A nanobody against a Micromonospora CdiI immunity protein

The target is a CdiI immunity protein domain-containing protein from Micromonospora.

Target sequence: MPFETLTYLAQWFHQDYDLLAPTPADLVRDFLATEEPQTVEELRRDLDQLAATDPTEEEVRALWLDHARSSYDPVQHGSSYLEWIRQIREIVAAGS

Starting nanobody, numbered sequentially along the chain: DVQLVESGGGLVQPGGSLRLSCAASESISFKYLMAWYRQGPGEQRELVAVIHRDGTIEYADSVKGRFTISRDNAKNMVYLLMSNLRPEDTAVYYCNRGQGRPWGQGTQVTVSS

All structures and outcomes here are computed predictions rather than measurements.

The first round makes p.Arg101Ser in the binder's CDR3, and predicted binding is greatly reduced. Arg101 lies against the target's Tyr8, forms a backbone hydrogen bond with it, and also hydrogen-bonds to target Gln11. Serine is probably too short to cover the same surface, and the model cannot place the variant reliably. The starting sequence remains the working design.

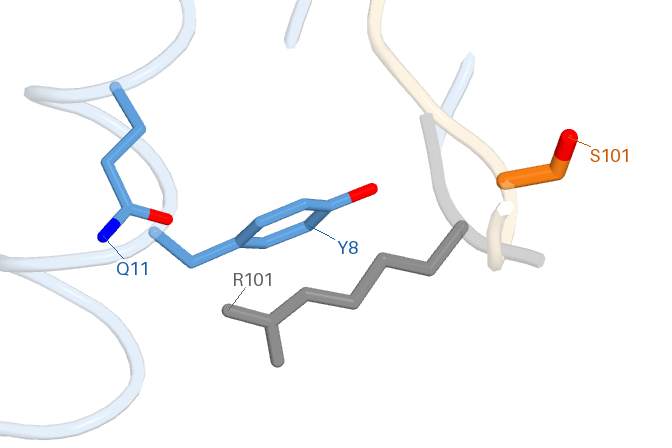
The p.Arg101Ser site with target Tyr8 and Gln11, showing the old side chain in gray, the new one in orange and target residues in blue. Only one of the repeated predictions is pictured each time, with dashes for its possible hydrogen bonds; a bond that most other predictions lack is treated as absent in the text.

With p.Arg97Leu, also in CDR3, the modelled interaction gets weaker. Arg97 rests on Thr34, at the end of a target helix that leads into Glu35 and Glu36. Leucine may suit this polar, acidic neighborhood less well, although the variant's position is too uncertain to show what is lost. Arginine stays.

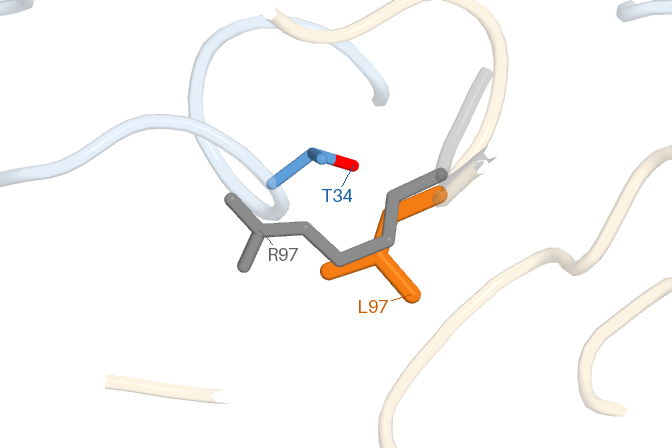
The p.Arg97Leu site with target Thr34.

The mutation p.Gly98Asp scores far below the working design. Gly98, in CDR3, only grazes the target's Trp12 and Leu20. No dependable complex emerges, but a side chain here plausibly crowds these residues and brings a charge into nonpolar surroundings. Glycine is retained.

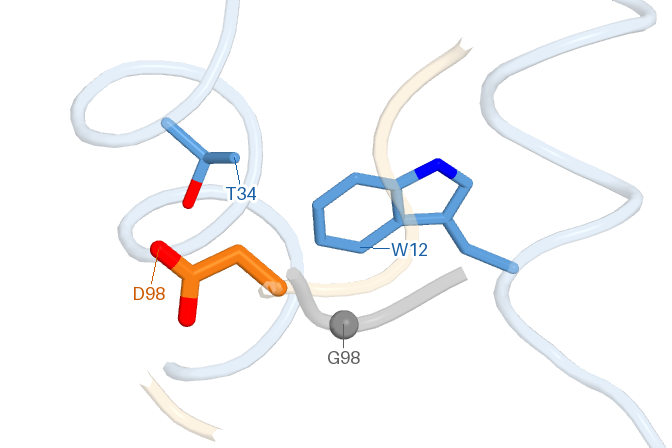
The p.Gly98Asp site with target Trp12 and Thr34.

The combination p.Val50Thr + p.Glu58Gly + p.Gly100Trp + p.Arg101Gln is much less likely to bind, by the model. In CDR2, it alters Val50 and Glu58, which meet target Leu20 and Leu19 respectively. In CDR3, it puts a bulky ring where glycine skims target Tyr8, Trp12 and Glu35, and it replaces Arg101. With no settled binding mode, the loss cannot be assigned to one mutation, and none is kept.

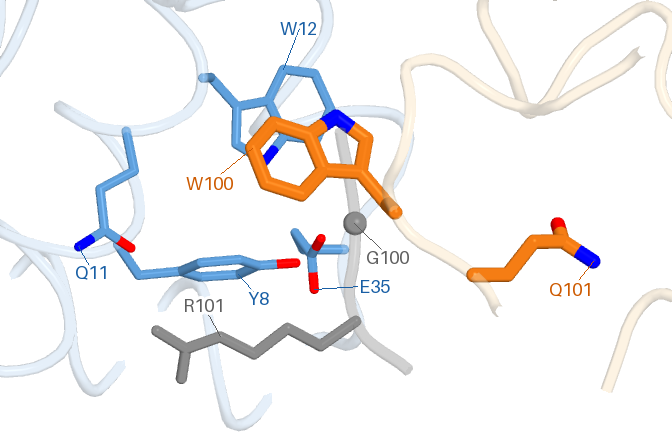
The p.Gly100Trp and p.Arg101Gln sites with target Tyr8, Gln11, Trp12 and Glu35.

Next comes p.Leu33Tyr in CDR1, for which predicted binding is reduced. Leu33 sits against the target's helical Asp30. Tyrosine could offer a hydrogen bond, but its ring may need more room than is available. The modelled placement is unreliable, and leucine stays.

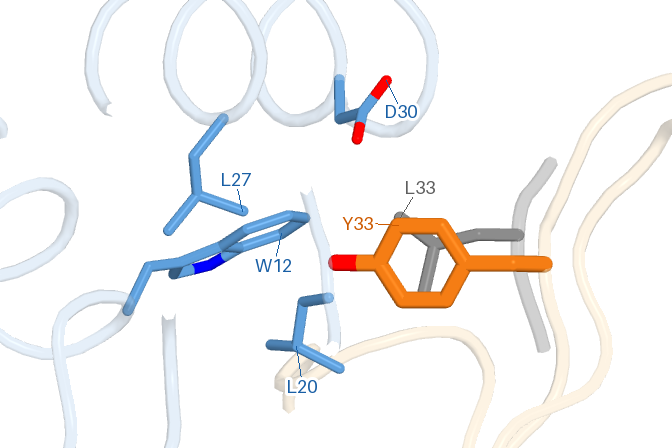
The p.Leu33Tyr site with target Trp12, Leu20, Leu27 and Asp30.

For p.Tyr32Asp + p.Gln99Ile + p.Gly100Ala + p.Arg101Val, the modelled interaction gets much weaker. The binder's Tyr32 had covered target Ala33 and Thr34, while its Gln99 lay against Trp12 and His14, with a backbone hydrogen bond to Trp12. Replacing both, along with Gly100 and Arg101, disturbs several contact points together and leaves no convincing complex. The set is discarded.

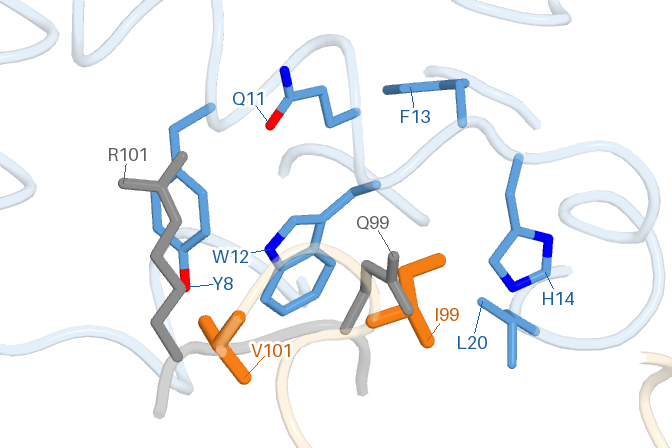
The p.Gln99Ile and p.Arg101Val sites with target Tyr8, Gln11, Trp12, Phe13, His14 and Leu20.

With p.Glu58Lys in CDR2, predicted binding is improved. Both side chains lean on target Leu19, so the contacts alone do not explain the gain. Charge is a reasonable inference: the target is acidic, with Asp16 and Asp18 close to Leu19 in sequence, and lysine should suit that region better than glutamate. Lys58 enters the working design.

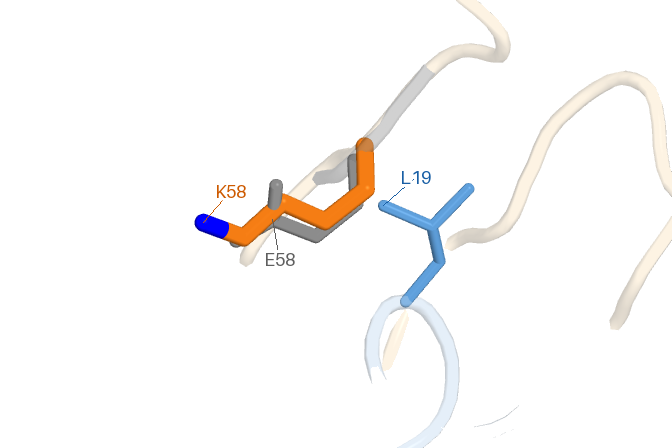
The p.Glu58Lys site with target Leu19.

The variant p.Arg101Asn scores below this new working design. Asparagine preserves both the backbone hydrogen bond and the packing that arginine makes with target Tyr8, so no lost contact accounts for the drop. Arginine's length or positive charge may matter, and it is kept.

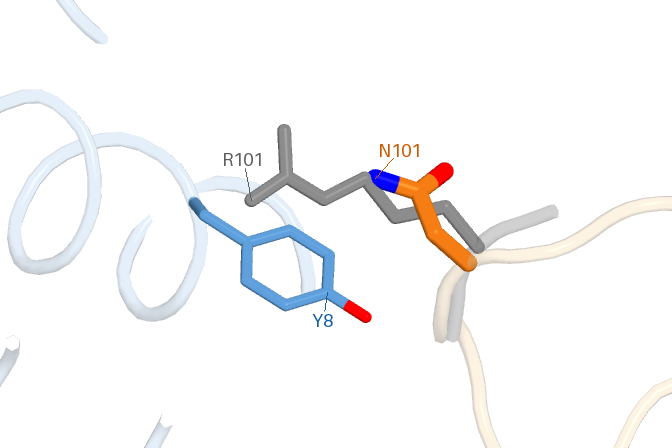
The p.Arg101Asn site with target Tyr8.

Introducing p.Arg53Pro in CDR2 makes the nanobody less likely to bind, by the model. Arg53 forms a salt bridge with target Asp30, whereas proline makes no consistent contact. Losing the charge pair is the simplest explanation, though proline may also constrain the loop. Arg53 remains.

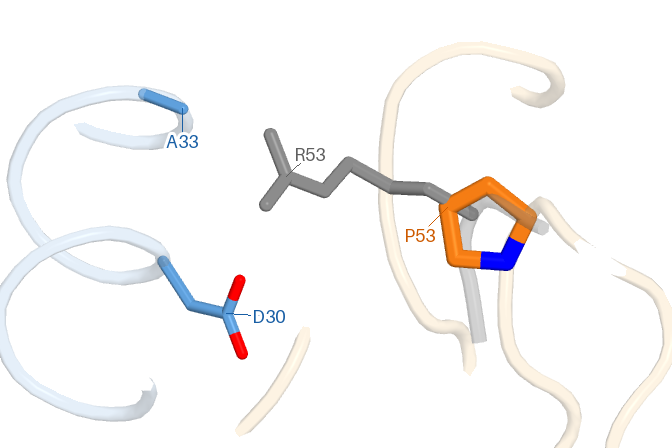
The p.Arg53Pro site with target Asp30 and Ala33.

With p.Gly98Trp, predicted binding is greatly reduced. A large aromatic ring might seem a match for target Trp12 and Leu20, which the glycine brushes, yet the model finds no trustworthy arrangement. Since aspartate also scores poorly here, limited space or a need for glycine's flexible backbone is a likelier cause than charge. Gly98 stays.

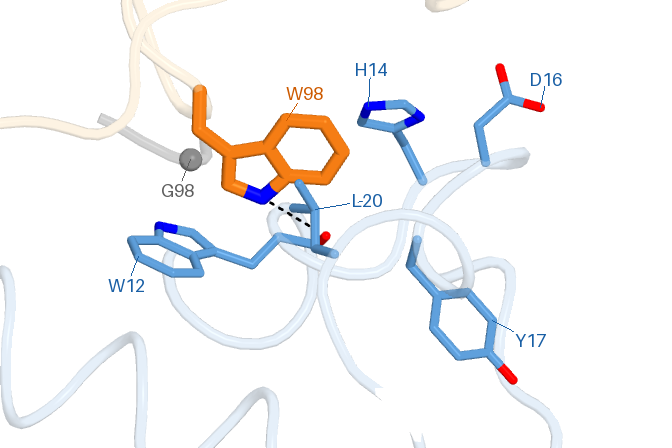
The p.Gly98Trp site with target Trp12, His14, Asp16, Tyr17 and Leu20.

The conservative mutation p.Val50Ile weakens the modelled interaction. Isoleucine still meets target Leu20, but the binder's Leu47 loses its contact with His14, and its Lys58 loses contact with Leu19. The extra carbon appears to disturb a close fit, at the expense of neighboring residues. Valine is retained.

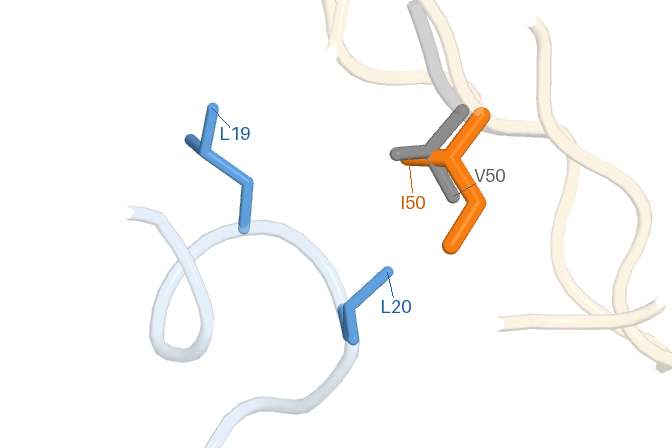
The p.Val50Ile site with target Leu19 and Leu20.

With p.Gly100Asp in CDR3, the modelled interaction gets stronger. Where glycine made only glancing contact, aspartate hydrogen-bonds to target Tyr8 and rests on Thr34, apparently outweighing the like charge of nearby Glu35. Elsewhere, binder His52 gains contact with target Ala21, while binder Gln99 loses its packing with His14. Asp100 joins Lys58 in the working design.

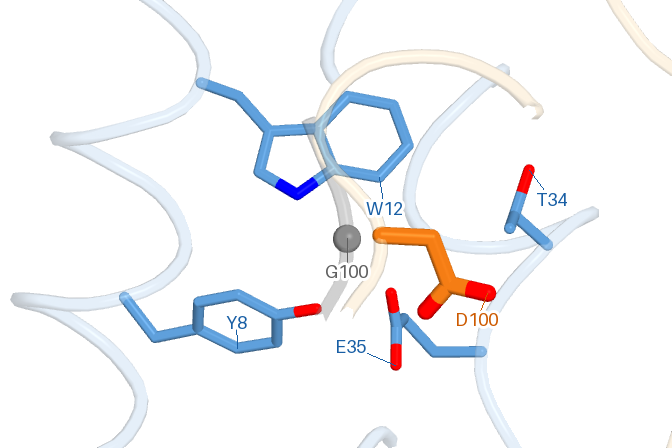
The p.Gly100Asp site with target Tyr8, Trp12, Thr34 and Glu35.

The adjacent mutation p.Gln99Pro scores far below the working design. Gln99 contacts target Trp12 and hydrogen-bonds to it through the backbone. Proline restricts the backbone and lacks an amide hydrogen, which may not suit the loop as it stands, with aspartate next door. The complex is too uncertain to confirm this, and the mutation is not adopted.

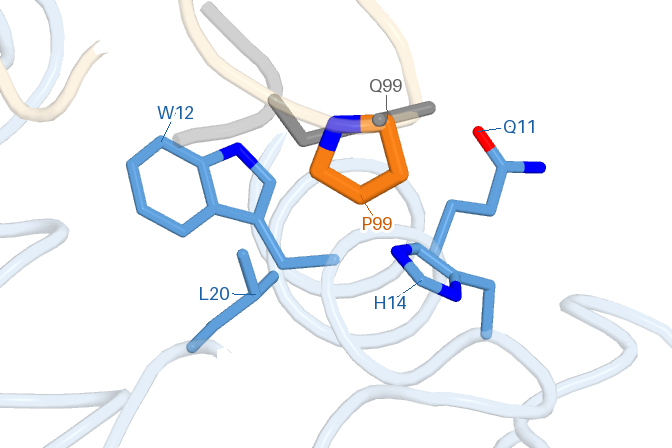
The p.Gln99Pro site with target Gln11, Trp12, His14 and Leu20.

For p.Leu33Thr + p.Ile57Leu + p.Gln99Pro + p.Asp100Gly, predicted binding is improved. Pro99 now nestles against target Trp12, His14 and Leu20, exchanging glutamine's backbone hydrogen bond for broader ring packing. Restoring Gly100 gives up aspartate's contacts but removes the like charge near target Glu35. Thr33 only skims target Leu20 and Asp30, CDR2 position 57 has no lasting target contact before or after, and binder Tyr32 loses touch with target Ala33.

The contrast with the previous round shows that proline's effect depends on its surroundings. A flexible glycine beside it may let the ring settle, but the mutations at 33 and 57 could also contribute, so none earns the credit alone. The whole set is carried forward.

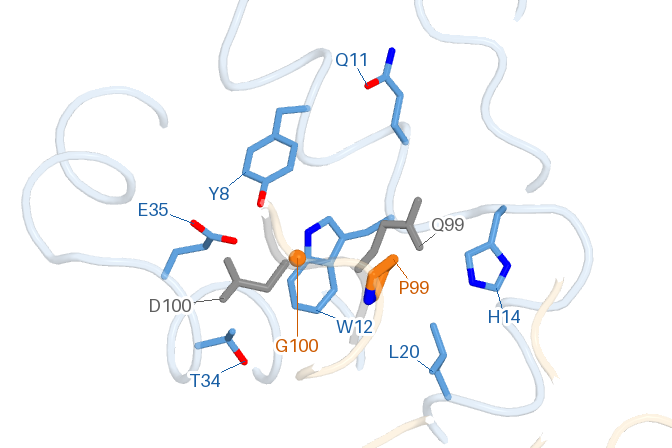
The p.Gln99Pro and p.Asp100Gly sites with target Tyr8, Gln11, Trp12, His14, Leu20, Thr34 and Glu35.

The set p.Lys31Ser + p.Tyr32Ile + p.Pro99Ile + p.Arg101Pro is far less likely to bind, by the model. The binder's Lys31 has only a marginal contact with target Ala33, but the other mutations replace the residues lying on Thr34, on the Trp12 patch and on Tyr8 and Gln11. No reliable structure separates their effects, and the working design stands.

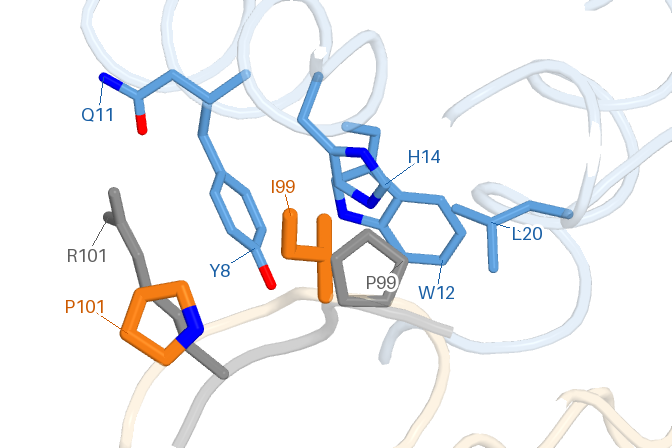
The p.Pro99Ile and p.Arg101Pro sites with target Tyr8, Gln11, Trp12, His14 and Leu20.

With p.Tyr32Phe + p.Tyr59Trp + p.Arg97Glu + p.Pro99Ile, the modelled interaction gets much weaker. Binder Arg97 by now hydrogen-bonds to the backbone of target Thr34, and glutamate would remove that donor while adding negative charge near an acidic loop. The set also replaces Pro99, strips Tyr32 of its hydroxyl and enlarges Tyr59, which brushes target Leu19. The binder's position becomes uncertain, leaving the cause unresolved, and the set is dropped.

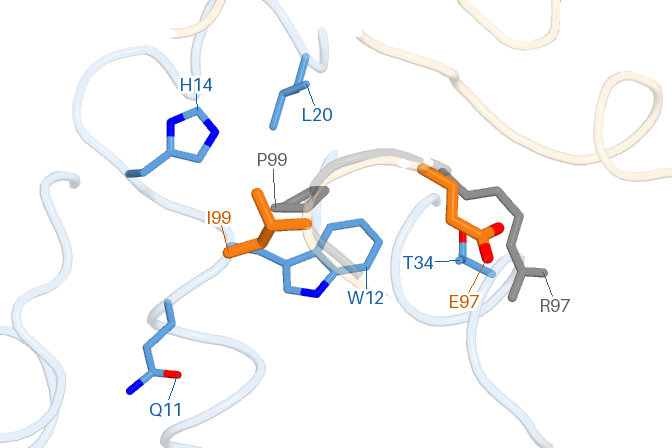
The p.Pro99Ile and p.Arg97Glu sites with target Gln11, Trp12, His14, Leu20 and Thr34.

The single mutation p.Tyr32Ser in CDR1 greatly reduces predicted binding. Tyrosine lies against target Thr34, while serine makes no sustained contact. Both carry a hydroxyl, so the ring's reach and surface are probably what count. Tyr32 stays.

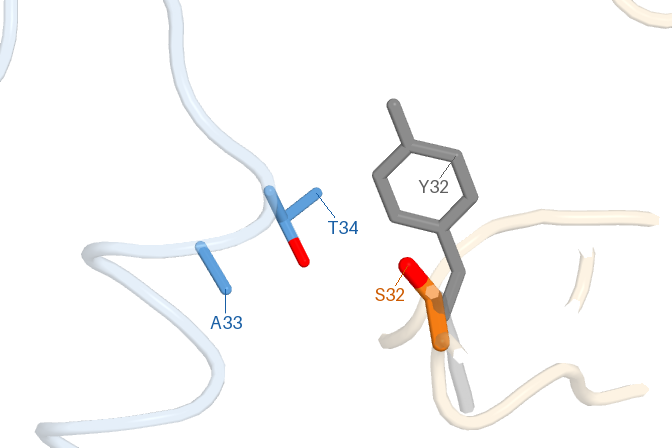
The p.Tyr32Ser site with target Ala33 and Thr34.

The combination p.Val50Tyr + p.His52Met + p.Gly100Val + p.Arg101Leu scores far below the working design. In CDR2, Val50 fits against target Leu19 and Leu20, while His52 hydrogen-bonds to their backbone and touches Leu20. Tyrosine may crowd this site, and methionine cannot reproduce histidine's hydrogen bonding. With Gly100 and Arg101 also changed and no credible complex, these remain conjectures, and nothing is adopted.

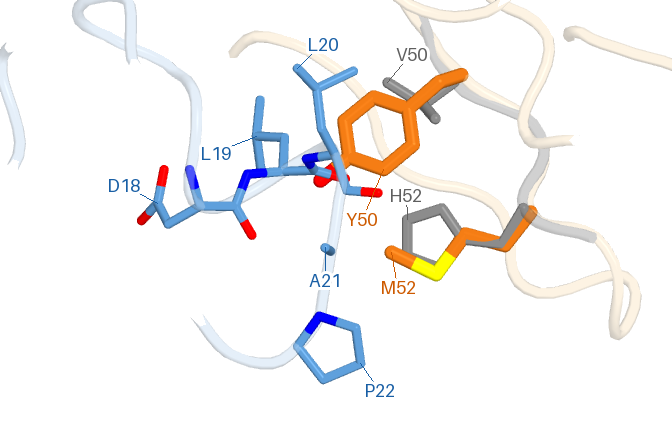
The p.His52Met and p.Val50Tyr sites, laid onto the earlier design's pose, with target Asp18, Leu19, Leu20, Ala21 and Pro22.

The best design overall carries p.Leu33Thr + p.Ile57Leu + p.Glu58Lys + p.Gln99Pro. Its predicted binding is greatly improved over the start, and its interface is modelled with confidence.

Final nanobody: DVQLVESGGGLVQPGGSLRLSCAASESISFKYTMAWYRQGPGEQRELVAVIHRDGTLKYADSVKGRFTISRDNAKNMVYLLMSNLRPEDTAVYYCNRGPGRPWGQGTQVTVSS

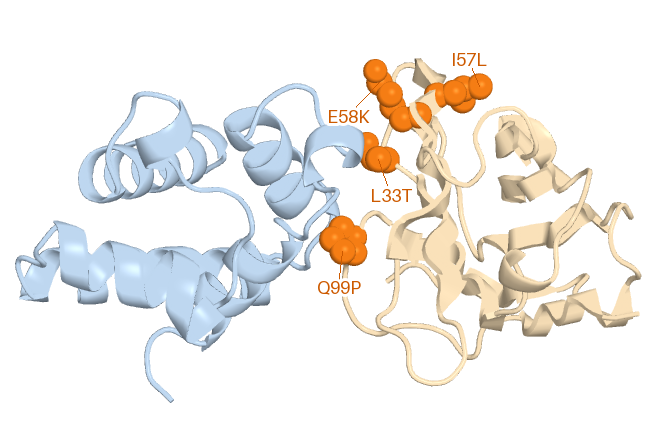
The whole final complex, with the target in pale blue, the binder in pale orange and side chains that differ from the start as orange spheres.

The predictions favor a closely fitted cover for the target's Trp12, His14, Leu19 and Leu20. The binder supplies it with framework Leu47, a compact Val50 and Pro99, the last favored only in the company of Thr33, Leu57 and Gly100. Hydrogen bonds run from framework Tyr37 to target His14 and from His52 to the backbone of Leu19 and Leu20, though neither is tested in isolation.

Around this patch, the model prefers long, positively charged binder side chains: Arg53 at target Asp30, Arg97 at Thr34, Lys58 at Leu19, and Arg101 at Tyr8 and Gln11. It also favors a large ring at position 32, against target Thr34. The predictions argue against adding a side chain at 98, enlarging 33 or 50, and replacing those arginines. Acidic residues need judging site by site, since glutamate scores below lysine at 58, while aspartate at 100 is favored beside Gln99, where it can hydrogen-bond to target Tyr8.